The target is a Sigma-70 family RNA polymerase sigma factor.

Target sequence: MSAFRQSVEAMIPALRRYARALTRDADAADDLVQDTLVRALRSERLFLGGDVRSWLYTILTNLNKNRRRSLARRPQFTQLTENNPDASGTEAEGRDIERALSTLVEEQRSVLLLVMLEGMSYREVADIQGVPIGTVMSRLARARAHVKASLEGERPALRRVK

Starting nanobody sequence: QVQLQESGGGSVQPGGSLTLSCAASGYAIKILDTGWFRQAPGKENEGVAAIRSSSGEATYADSVKGRFTISRDNAKDTVYLRMNSLKPEDTAIYYCASFIDDLEVDRMDLYWGQGTQVTVSS

Predicted complex (target, then binder):
Amino acid sequence: MSAFRQSVEAMIPALRRYARALTRDADAADDLVQDTLVRALRSERLFLGGDVRSWLYTILTNLNKNRRRSLARRPQFTQLTENNPDASGTEAEGRDIERALSTLVEEQRSVLLLVMLEGMSYREVADIQGVPIGTVMSRLARARAHVKASLEGERPALRRVK
Amino acid sequence: QVQLQESGGGSVQPGGSLTLSCAASGYAIKILDTGWFRQAPGKENEGVAAIRSSSGEATYADSVKGRFTISRDNAKDTVYLRMNSLKPEDTAIYYCASFIDDLEVDRMDLYWGQGTQVTVSS
């Protein structure tokens, strides 16, 4: 097994974690991870070194954009993807965070997850998303503000801050 | 439908420079991860440089770092390999290759040009 393939295999748990949090749909996440792995292996010859994490997260992120575009062309019910049967006391905080994540736009949720959960630098996320680093910073700021507002239970229309 | 055509090869003295071009047709180069590869006589095909379509990030094999530069011109659908400080060990057939990922036709494969000869001799 090549060093590249070993590195890809070692990333599978992280890819699954990111995909599940990004899509909030376990079946879609598994498909994204599988499709990511196939593309990574098929394009292995183009990987000459550098950060395999950025390579894989870029593939997965782009595949999810395509998936989102396909879903937008048809009616979508979320009952199968929102199946979180958490009823215990500690799950209430988990549900609040999950709800906050679910209401972020994709680009903001991706940035938040890559920085906060996957530990990527702003430069690395800029490379993954294909945008200037300043765009990453503004997306992260908006995502953090959105999550904070959601966790405080306040609606923007009730806040008198200007 | 993608066609890649390399050009710019030739003979040069040690220490010389050459610039290779890879012209793409059928797909815009801005959406293709593209690399340069080489095969010397009696050796396996090895990667030399690659450029990522999404970010424009370039990566290089250790043997060419600091001497070679990959770049692209999206308006001309062309990827370049500027080779400086050439050594006899750089003598090879140079190929460009691009990864095509087209979901509409289930195409997911690496496509190769026909190659261009670079010879570095005293």
């Amino acid at each position: 097994m090549s060093a590249f393939r070993q590195s890809v295999e070692a990333m599978i748990p992280a890819l699954r974690r990111y995909a599940r949090a990004l899509t909030r749909d376990a079946d879609a996440a598994d498909d994204l991870v599988q499709d990511t792995l196939v593309r990574a292996l098929r394009s292995e010859r183009l990987f000459l070194g550098g950060d395999v994490r950025s390579w894989l997260y870029t593939i997965l992120t782009n595949l999810n954009k395509n998936r989102r575009r396909s879903l937008a062309r048809r009616p979508q019910f979320t009952q199968l993807t929102e199946n979180n049967p958490d009823a215990s006391g500690t799950e209430a905080e988990g549900r609040d965070i999950e709800r906050a994540l679910s209401t972020l736009v994709e680009e903001q949720r991706s940035v938040l997850l890559l920085v906060m959960l996957e530990g990527m630098s702003y430069r690395e996320v800029a490379d993954i998303q294909g945008v200037p680093i300043g765009t990453v910073m503004s997306r992260l700021a908006r995502a953090r503000a959105h999550v904070k507002a959601s966790l405080e239970g306040e609606r923007p229309a009730l806040r008198r801050v200007k | 439908q993608v066609q890649l055509q390399e050009s710019g090869g030739g003979s040069v003295q040690p220490g010389g420079s050459l610039t290779l071009s890879c012209a793409a047709s059928g797909y815009a180069i801005k959406i293709l991860d593209t690399g340069w590869f080489r095969q010397a006589p009696g050796k396996e095909n090895e990667g030399v440089a690659a450029i990522r379509s999404s970010s424009g990030e370039a990566t290089y094999a250790d043997s060419v770092k600091g001497r070679f530069t990959i770049s692209r011109d999206n308006a001309k659908d062309t990827v370049y390999l500027r080779m400086n400080s050439l050594k006899p060990e750089d003598t090879a057939i140079y190929y460009c290759a691009s990864f095509i990922d087209d979901l509409e036709v289930d195409r997911m494969d690496l496509y190769w040009g026909q190659g261009t000869q670079v010879t570095v001799s005293s």

Every structure and outcome here reflects a computed prediction of the interface, and none is a laboratory measurement.

## Candidate 1: F99A

With F99A in CDR3, predicted binding is much weaker than for the starting design. The binder's Phe99 rests against Arg42 and Ser43 on a target helix, whereas alanine only grazes target Leu46. A methyl group is probably too small to replace the surface that the ring covers. The starting design remains the incumbent, the best design so far.

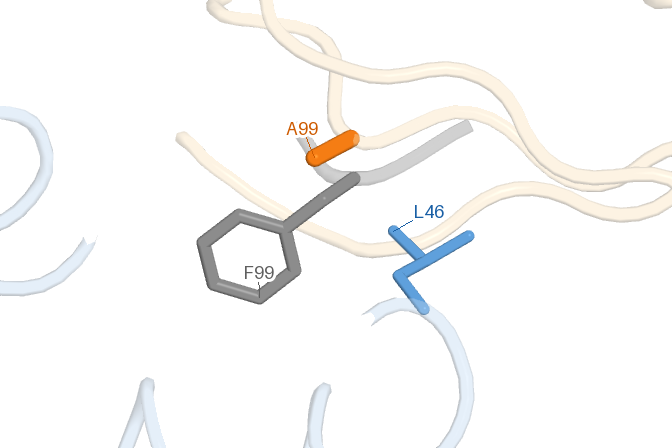
F99A near target Leu46, with the old binder laid onto the new pose, the old side chain gray, the new one orange and target residues blue. Throughout, dashed lines are the polar contacts of just the one model drawn; the text goes by what most predictions agree on, which may be fewer bonds.

## Candidate 2: D101S

The CDR3 mutation D101S is predicted to diminish binding sharply. In the incumbent, Asp101 lies against target Arg39 and forms a salt bridge with it. Serine is shorter and uncharged, and the candidate has no reliably modelled pose. Losing the charge pair is a plausible cause, and Asp101 stays.

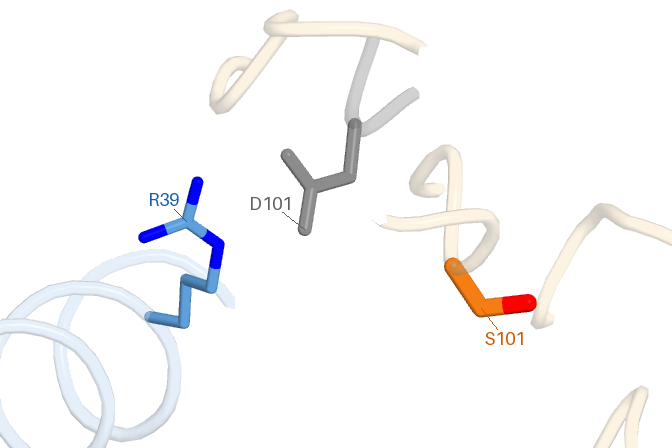
D101S beside target Arg39, with the candidate laid onto the earlier design's pose.

## Candidate 3: T34S+M108L

Predicted binding is far weaker with T34S+M108L. In CDR1, threonine and serine at position 34 both merely brush target Leu46. In CDR3, Met108 packs against target Val38 and Arg39 and has a backbone hydrogen bond to Arg42. The candidate's pose shifts, so that Leu108 meets target Leu63 and the backbone bond goes to Arg39. The loss cannot be assigned to either mutation alone, and the pair is dropped.

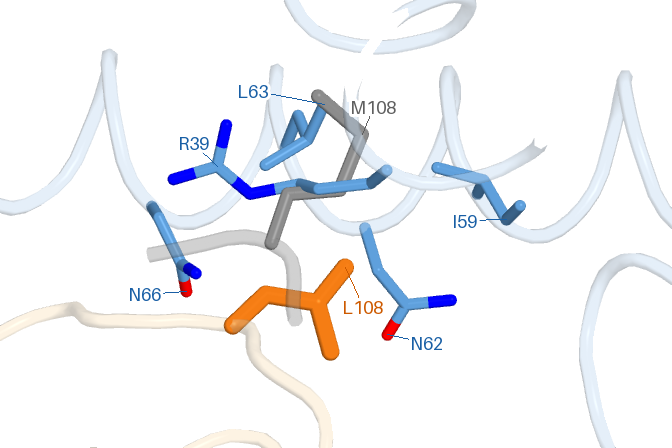
M108L among target Arg39, Ile59, Asn62, Leu63 and Asn66, with the old binder laid onto the new pose.

## Candidate 4: D33M+F99V

D33M+F99V is predicted to boost binding. Asp33 in CDR1 makes only glancing contact with target Leu46 and Trp55, while Met33 packs against both. A flexible, nonpolar side chain probably suits these hydrophobic neighbors better than a carboxylate, which is costly to remove from water. In CDR3, Val99 gives up the phenylalanine's contacts with target Arg42 and Ser43 and also settles on Trp55.

Elsewhere, binder Leu32 joins the cluster around target Trp55, and binder Lys30 and Arg52 gain hydrogen bonds to target Asn62 and Thr58, respectively. Binder Ala50 loses its contact with target Leu48. The contributions of the two mutations cannot be separated, and both pass into the new incumbent.

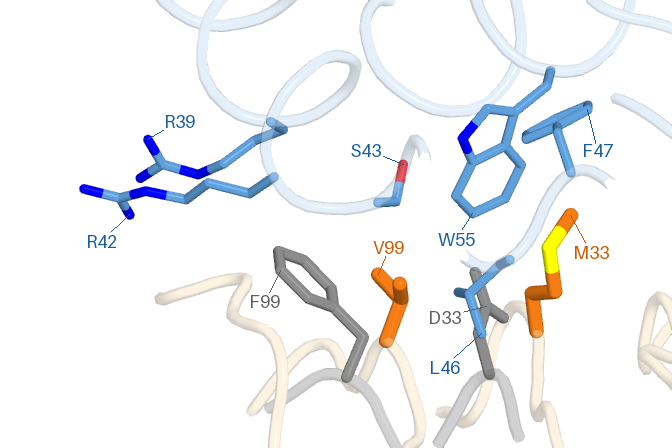
D33M+F99V with target Arg39, Arg42, Ser43, Leu46, Phe47 and Trp55.

## Candidate 5: E104Q

E104Q makes predicted binding much weaker than the new incumbent's. Glu104 in CDR3 scarcely reaches target Arg73, yet with the neutral amide the binder cannot be placed with confidence. Longer-range attraction to the target's arginines may matter, but the direct contacts do not explain so large a loss. Glu104 is retained.

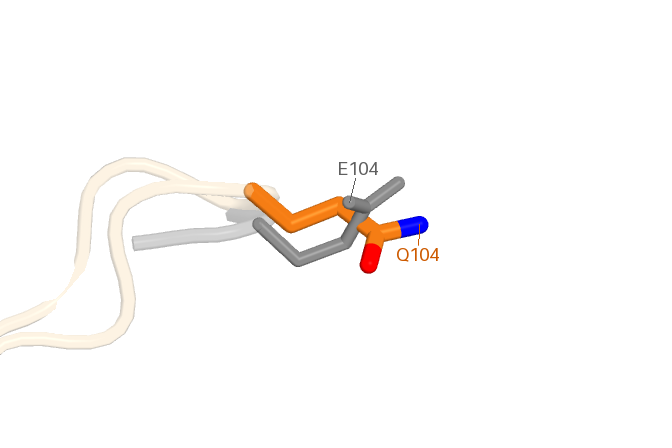
E104Q, with no target residue close enough to be drawn.

## Candidate 6: S54K+L103K

Together, S54K+L103K are predicted to diminish binding greatly. The binder's Ser54, in CDR2, hydrogen-bonds to both the backbone and the side chain of target Asp127. Leu103, in CDR3, only skims target Asn66, Arg69 and Arg73. No dependable pose emerges with the two lysines. The first may be unable to reproduce serine's short-range bonds, and the second may be repelled by the arginines. Neither is kept.

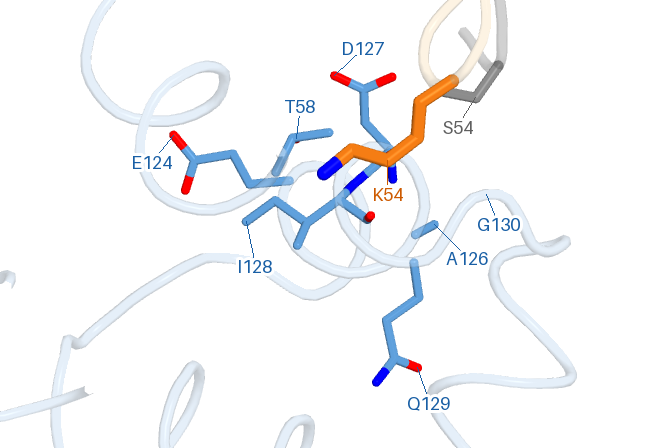
S54K near target Thr58, Glu124 and Ala126 through Gly130, with the candidate laid onto the earlier design's pose.

## Candidate 7: D101Q+R107N

For D101Q+R107N, both in CDR3, predicted binding is far weaker. In this incumbent, Asp101 hydrogen-bonds to target Asn66, a residue that binder Arg107 touches only lightly. The candidate removes both charges and has no trustworthy pose. Glutamine's extra methylene could misplace the hydrogen-bonding group, although an effect of losing Arg107 cannot be excluded. The incumbent stands.

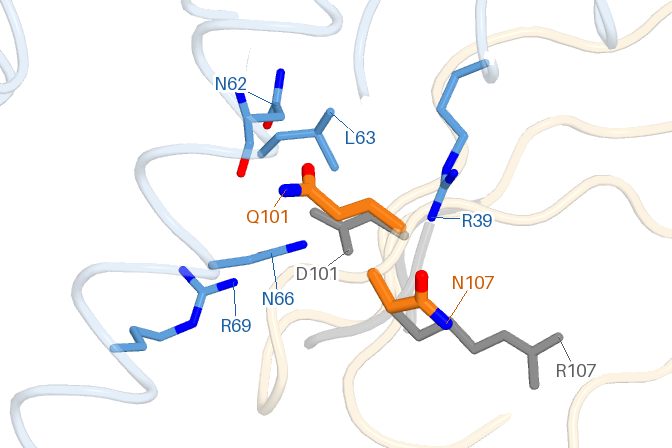
D101Q+R107N near target Arg39, Asn62, Leu63, Asn66 and Arg69, with the candidate laid onto the earlier design's pose.

## Candidate 8: S55N

S55N in CDR2 is predicted to diminish binding severely. The binder's Ser55 sits against target Asp127 and holds it through both backbone and side-chain hydrogen bonds. Asparagine is also polar, but with it the pose becomes uncertain. This suggests that the site depends on the compact geometry of a hydroxyl, and the serine stays.

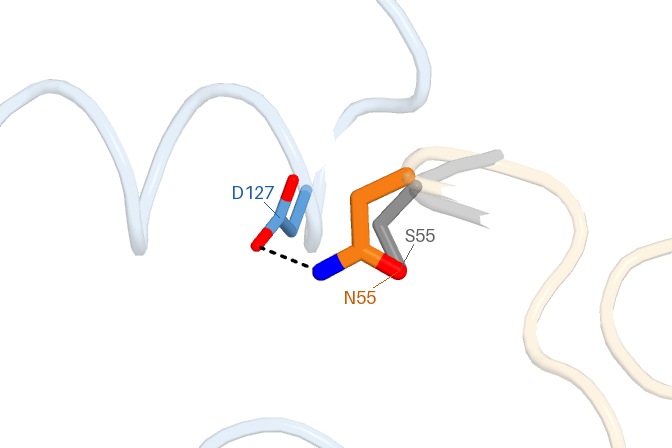
S55N beside target Asp127.

## Candidate 9: S54R

Predicted binding is much weaker with S54R. The hydrogen bonds from binder Ser54 to target Asp127 have no identifiable replacement, since the arginine candidate lacks a convincing pose. A positive charge near an aspartate might look attractive, but a salt bridge needs suitable distance and orientation. Taken with the earlier lysine candidate, the result suggests that long, basic side chains fit poorly here. Ser54 is retained.

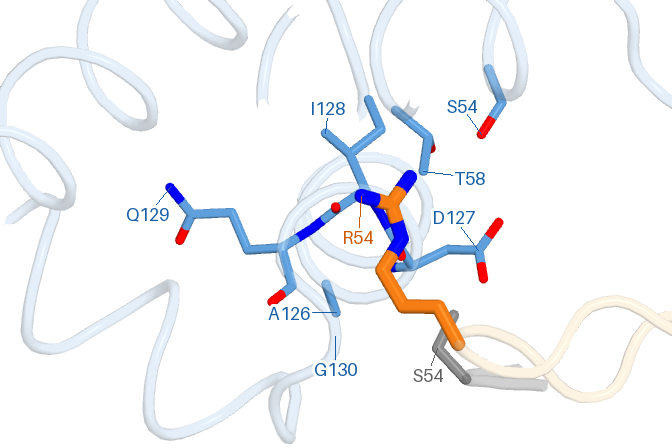
The binder's S54R near target Ser54, Thr58 and Ala126 through Gly130, with the candidate laid onto the earlier design's pose.

## Candidate 10: M33N+D101N

M33N+D101N is predicted to diminish binding by a wide margin. The incumbent's Met33 lies against target Leu46 and Trp55, and its Asp101 bonds to target Asn66. The candidate adopts a different pose: Asn33 hydrogen-bonds to target Gln34 and contacts Val38, while Asn101 bonds to target Arg16 and Asp30. A polar residue at position 33 plausibly undermines the hydrophobic cluster, though this pair does not isolate that effect. The candidate is set aside.

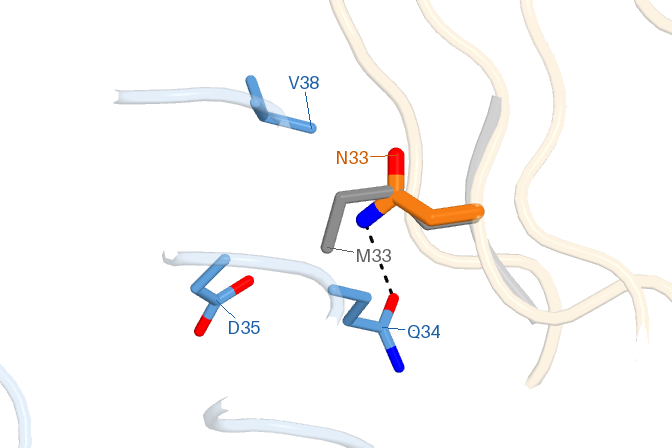
M33N with target Gln34, Asp35 and Val38, with the old binder laid onto the new pose.

## Candidate 11: L32M

With L32M in CDR1, predicted binding is far weaker. The binder's Leu32 nestles against target Trp55 and Asn62, whereas the methionine candidate finds no well-defined pose. Both side chains are nonpolar and similar in size, so the difference may lie in leucine's branched shape and lower flexibility. Leu32 stays.

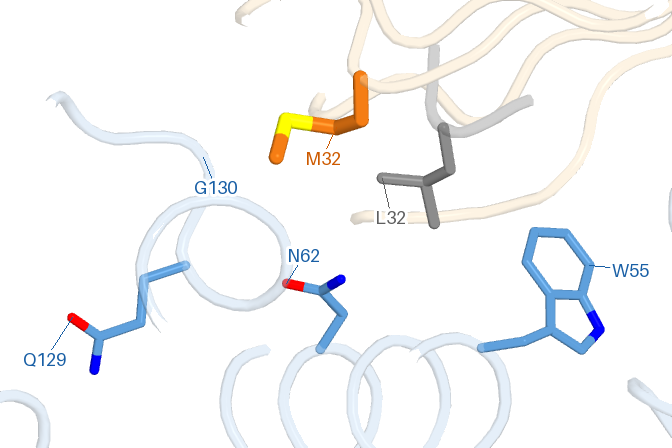
L32M with target Trp55, Asn62, Gln129 and Gly130.

## Candidate 12: M108L

On its own, M108L makes predicted binding stronger. The incumbent's Met108 contacts target Ile59, Asn62 and Leu63 and has a backbone hydrogen bond to Arg39. Leu108 keeps that bond and the Leu63 contact, and trades the other two for packing against Arg39. Its more compact side chain may fit better between these two target residues.

The same mutation is part of the unsuccessful third candidate, so that loss may reflect T34S or the earlier background, which lacks D33M+F99V. Here Leu108 is carried forward into the new incumbent.

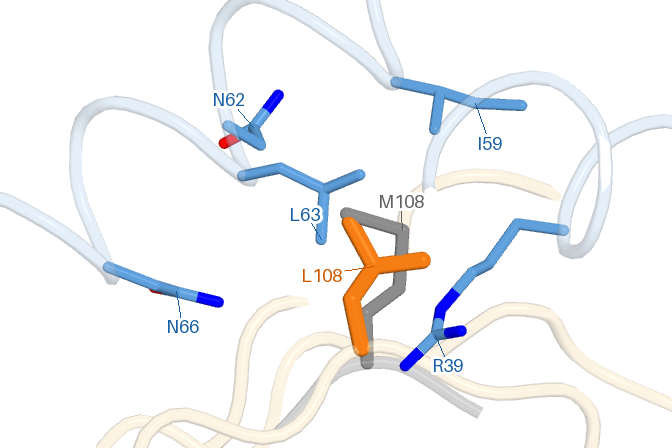
M108L among target Arg39, Ile59, Asn62, Leu63 and Asn66.

## Candidate 13: T59S+L108F

T59S+L108F is predicted to diminish binding heavily. At binder position 59, in CDR2, serine preserves threonine's contact with target Leu48. Phe108 keeps the backbone bond to target Arg39 but no longer packs against it, lying on Ile59, Asn62 and Leu63. Two hydrogen bonds disappear elsewhere, from binder Lys30 to target Asn62 and from binder Asn45 to target Arg45. The bulky ring may nudge the interface out of register, though T59S could contribute. The incumbent is unchanged.

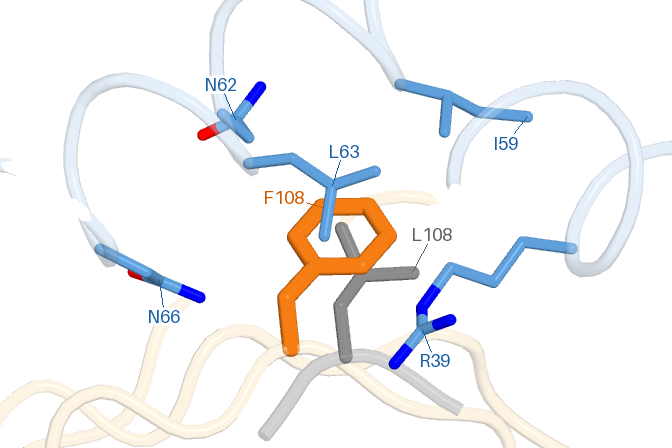
L108F among target Arg39, Ile59, Asn62, Leu63 and Asn66.

## Candidate 14: S54A+D101N

S54A+D101N leaves predicted binding about the same. Ala54 still touches target Asp127 but lacks serine's hydrogen bonds, and Asn101 takes over aspartate's bond to target Asn66. Binder Lys30 loses its bond to target Asn62.

Unless the mutations offset each other, neither the hydroxyl at 54 nor the charge at 101 is essential in this background. That points to what lysine and arginine add at position 54 as their likely fault, and to M33N as the likelier problem in the tenth candidate. With no clear gain, the incumbent stays.

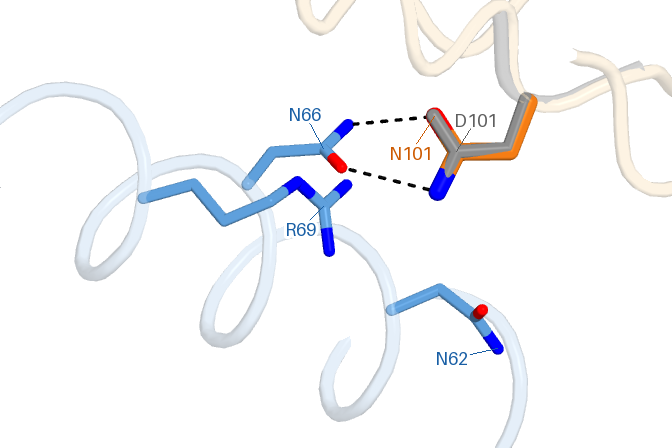
D101N with target Asn62, Asn66 and Arg69.

## Candidate 15: S54Y+D106E

Predicted binding is essentially unchanged by S54Y+D106E. Tyr54 replaces serine's bonds to target Asp127 with a backbone hydrogen bond and extends its packing to Gly130 and Val131, so bulk alone seems acceptable here. In CDR3, Glu106 preserves aspartate's salt bridges to target Arg69 and Arg73 and its contact with Asn66, and also reaches Ser70.

Elsewhere, binder Leu32 and Arg52 gain packing against target Thr58 and Asp127, respectively, and binder Ser55 exchanges packing for a hydrogen bond to Asp127. Binder Asn45 loses its backbone bond to target Arg45, and binder Thr59 leaves target Leu48. The gains and losses appear to cancel, and neither mutation is adopted.

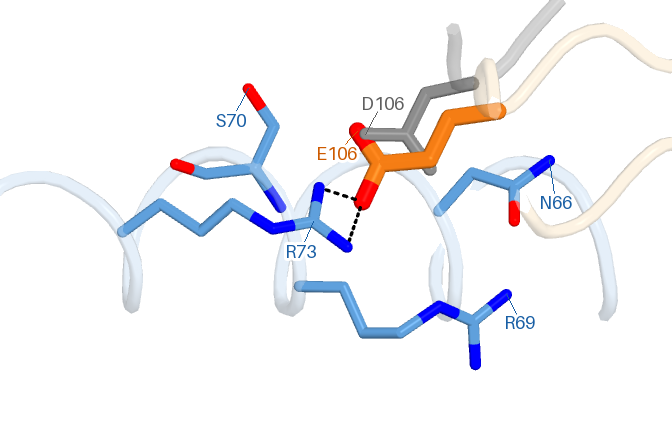
D106E with target Asn66, Arg69, Ser70 and Arg73.

## Candidate 16: L32P+V99A

With L32P+V99A, predicted binding is much weaker. The incumbent's Leu32 and Val99 both press on target Trp55, and Leu32 also meets target Asn62. The candidate has no reliable pose. Proline may distort CDR1 and alanine offers less nonpolar surface, so either could loosen the packing around the tryptophan. Both are discarded.

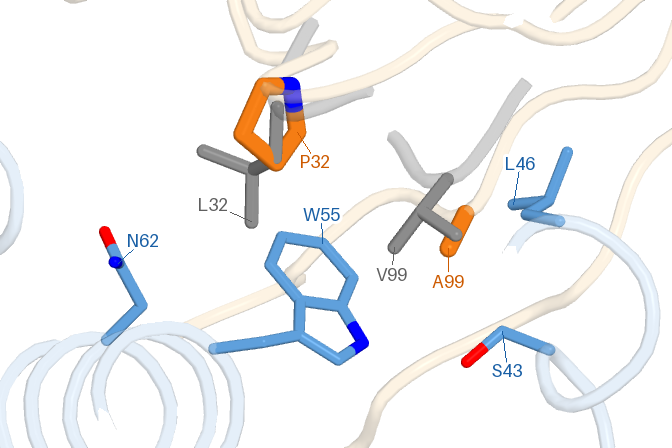
L32P+V99A near target Ser43, Leu46, Trp55 and Asn62, with the candidate laid onto the earlier design's pose.

## What the predictions favor

The best design overall is candidate 12, which carries D33M+F99V+M108L. Its interface is modelled with confidence, and its predicted binding is much stronger than that of the starting design.

Final sequence: QVQLQESGGGSVQPGGSLTLSCAASGYAIKILMTGWFRQAPGKENEGVAAIRSSSGEATYADSVKGRFTISRDNAKDTVYLRMNSLKPEDTAIYYCASVIDDLEVDRLDLYWGQGTQVTVSS

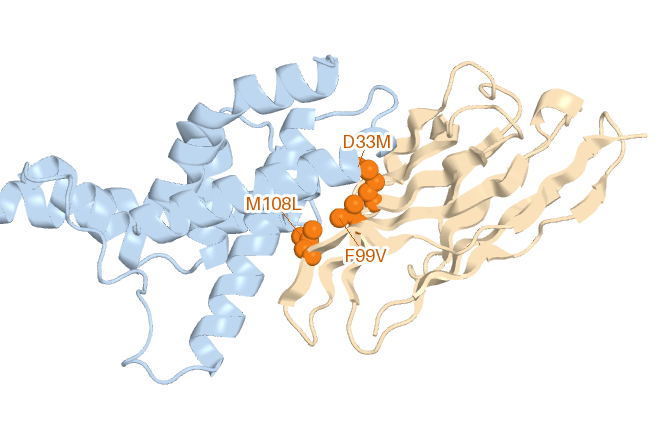
The whole final complex, with the target pale blue, the binder pale orange and the side chains that differ from the start shown as orange spheres.

The predictions favor a nonpolar cluster around target Trp55, made of binder Leu32, Met33 and Val99, with the methionine also covering target Leu46 and Phe47. Beside it, framework Phe37 rests on target Arg45 and Leu46, and framework Asn45 hydrogen-bonds to that arginine. At binder position 108, leucine is preferred for packing against target Arg39 and Leu63.

Around this core, the favored binder offers acidic CDR3 side chains to the target's arginines: aspartate or glutamate at 106 for Arg69 and Arg73, and Asp109 for Arg42. It also keeps Glu104, whose importance the contacts leave unexplained, and aspartate or asparagine at 101 to bond with target Asn66. In CDR2, Arg52 forms a salt bridge with target Asp127, which binder Ser54 and Ser55 also engage. Position 54 appears to accept alanine or tyrosine too, although each is seen only alongside another mutation.

The predictions disfavor long, basic residues at binder position 54, alanine at 99, serine at 101 and the seemingly mild mutations L32M, S55N and E104Q. Proline at 32, asparagine at 33, glutamine at 101 and phenylalanine at 108 also look unfavorable, on the less certain evidence of paired mutations.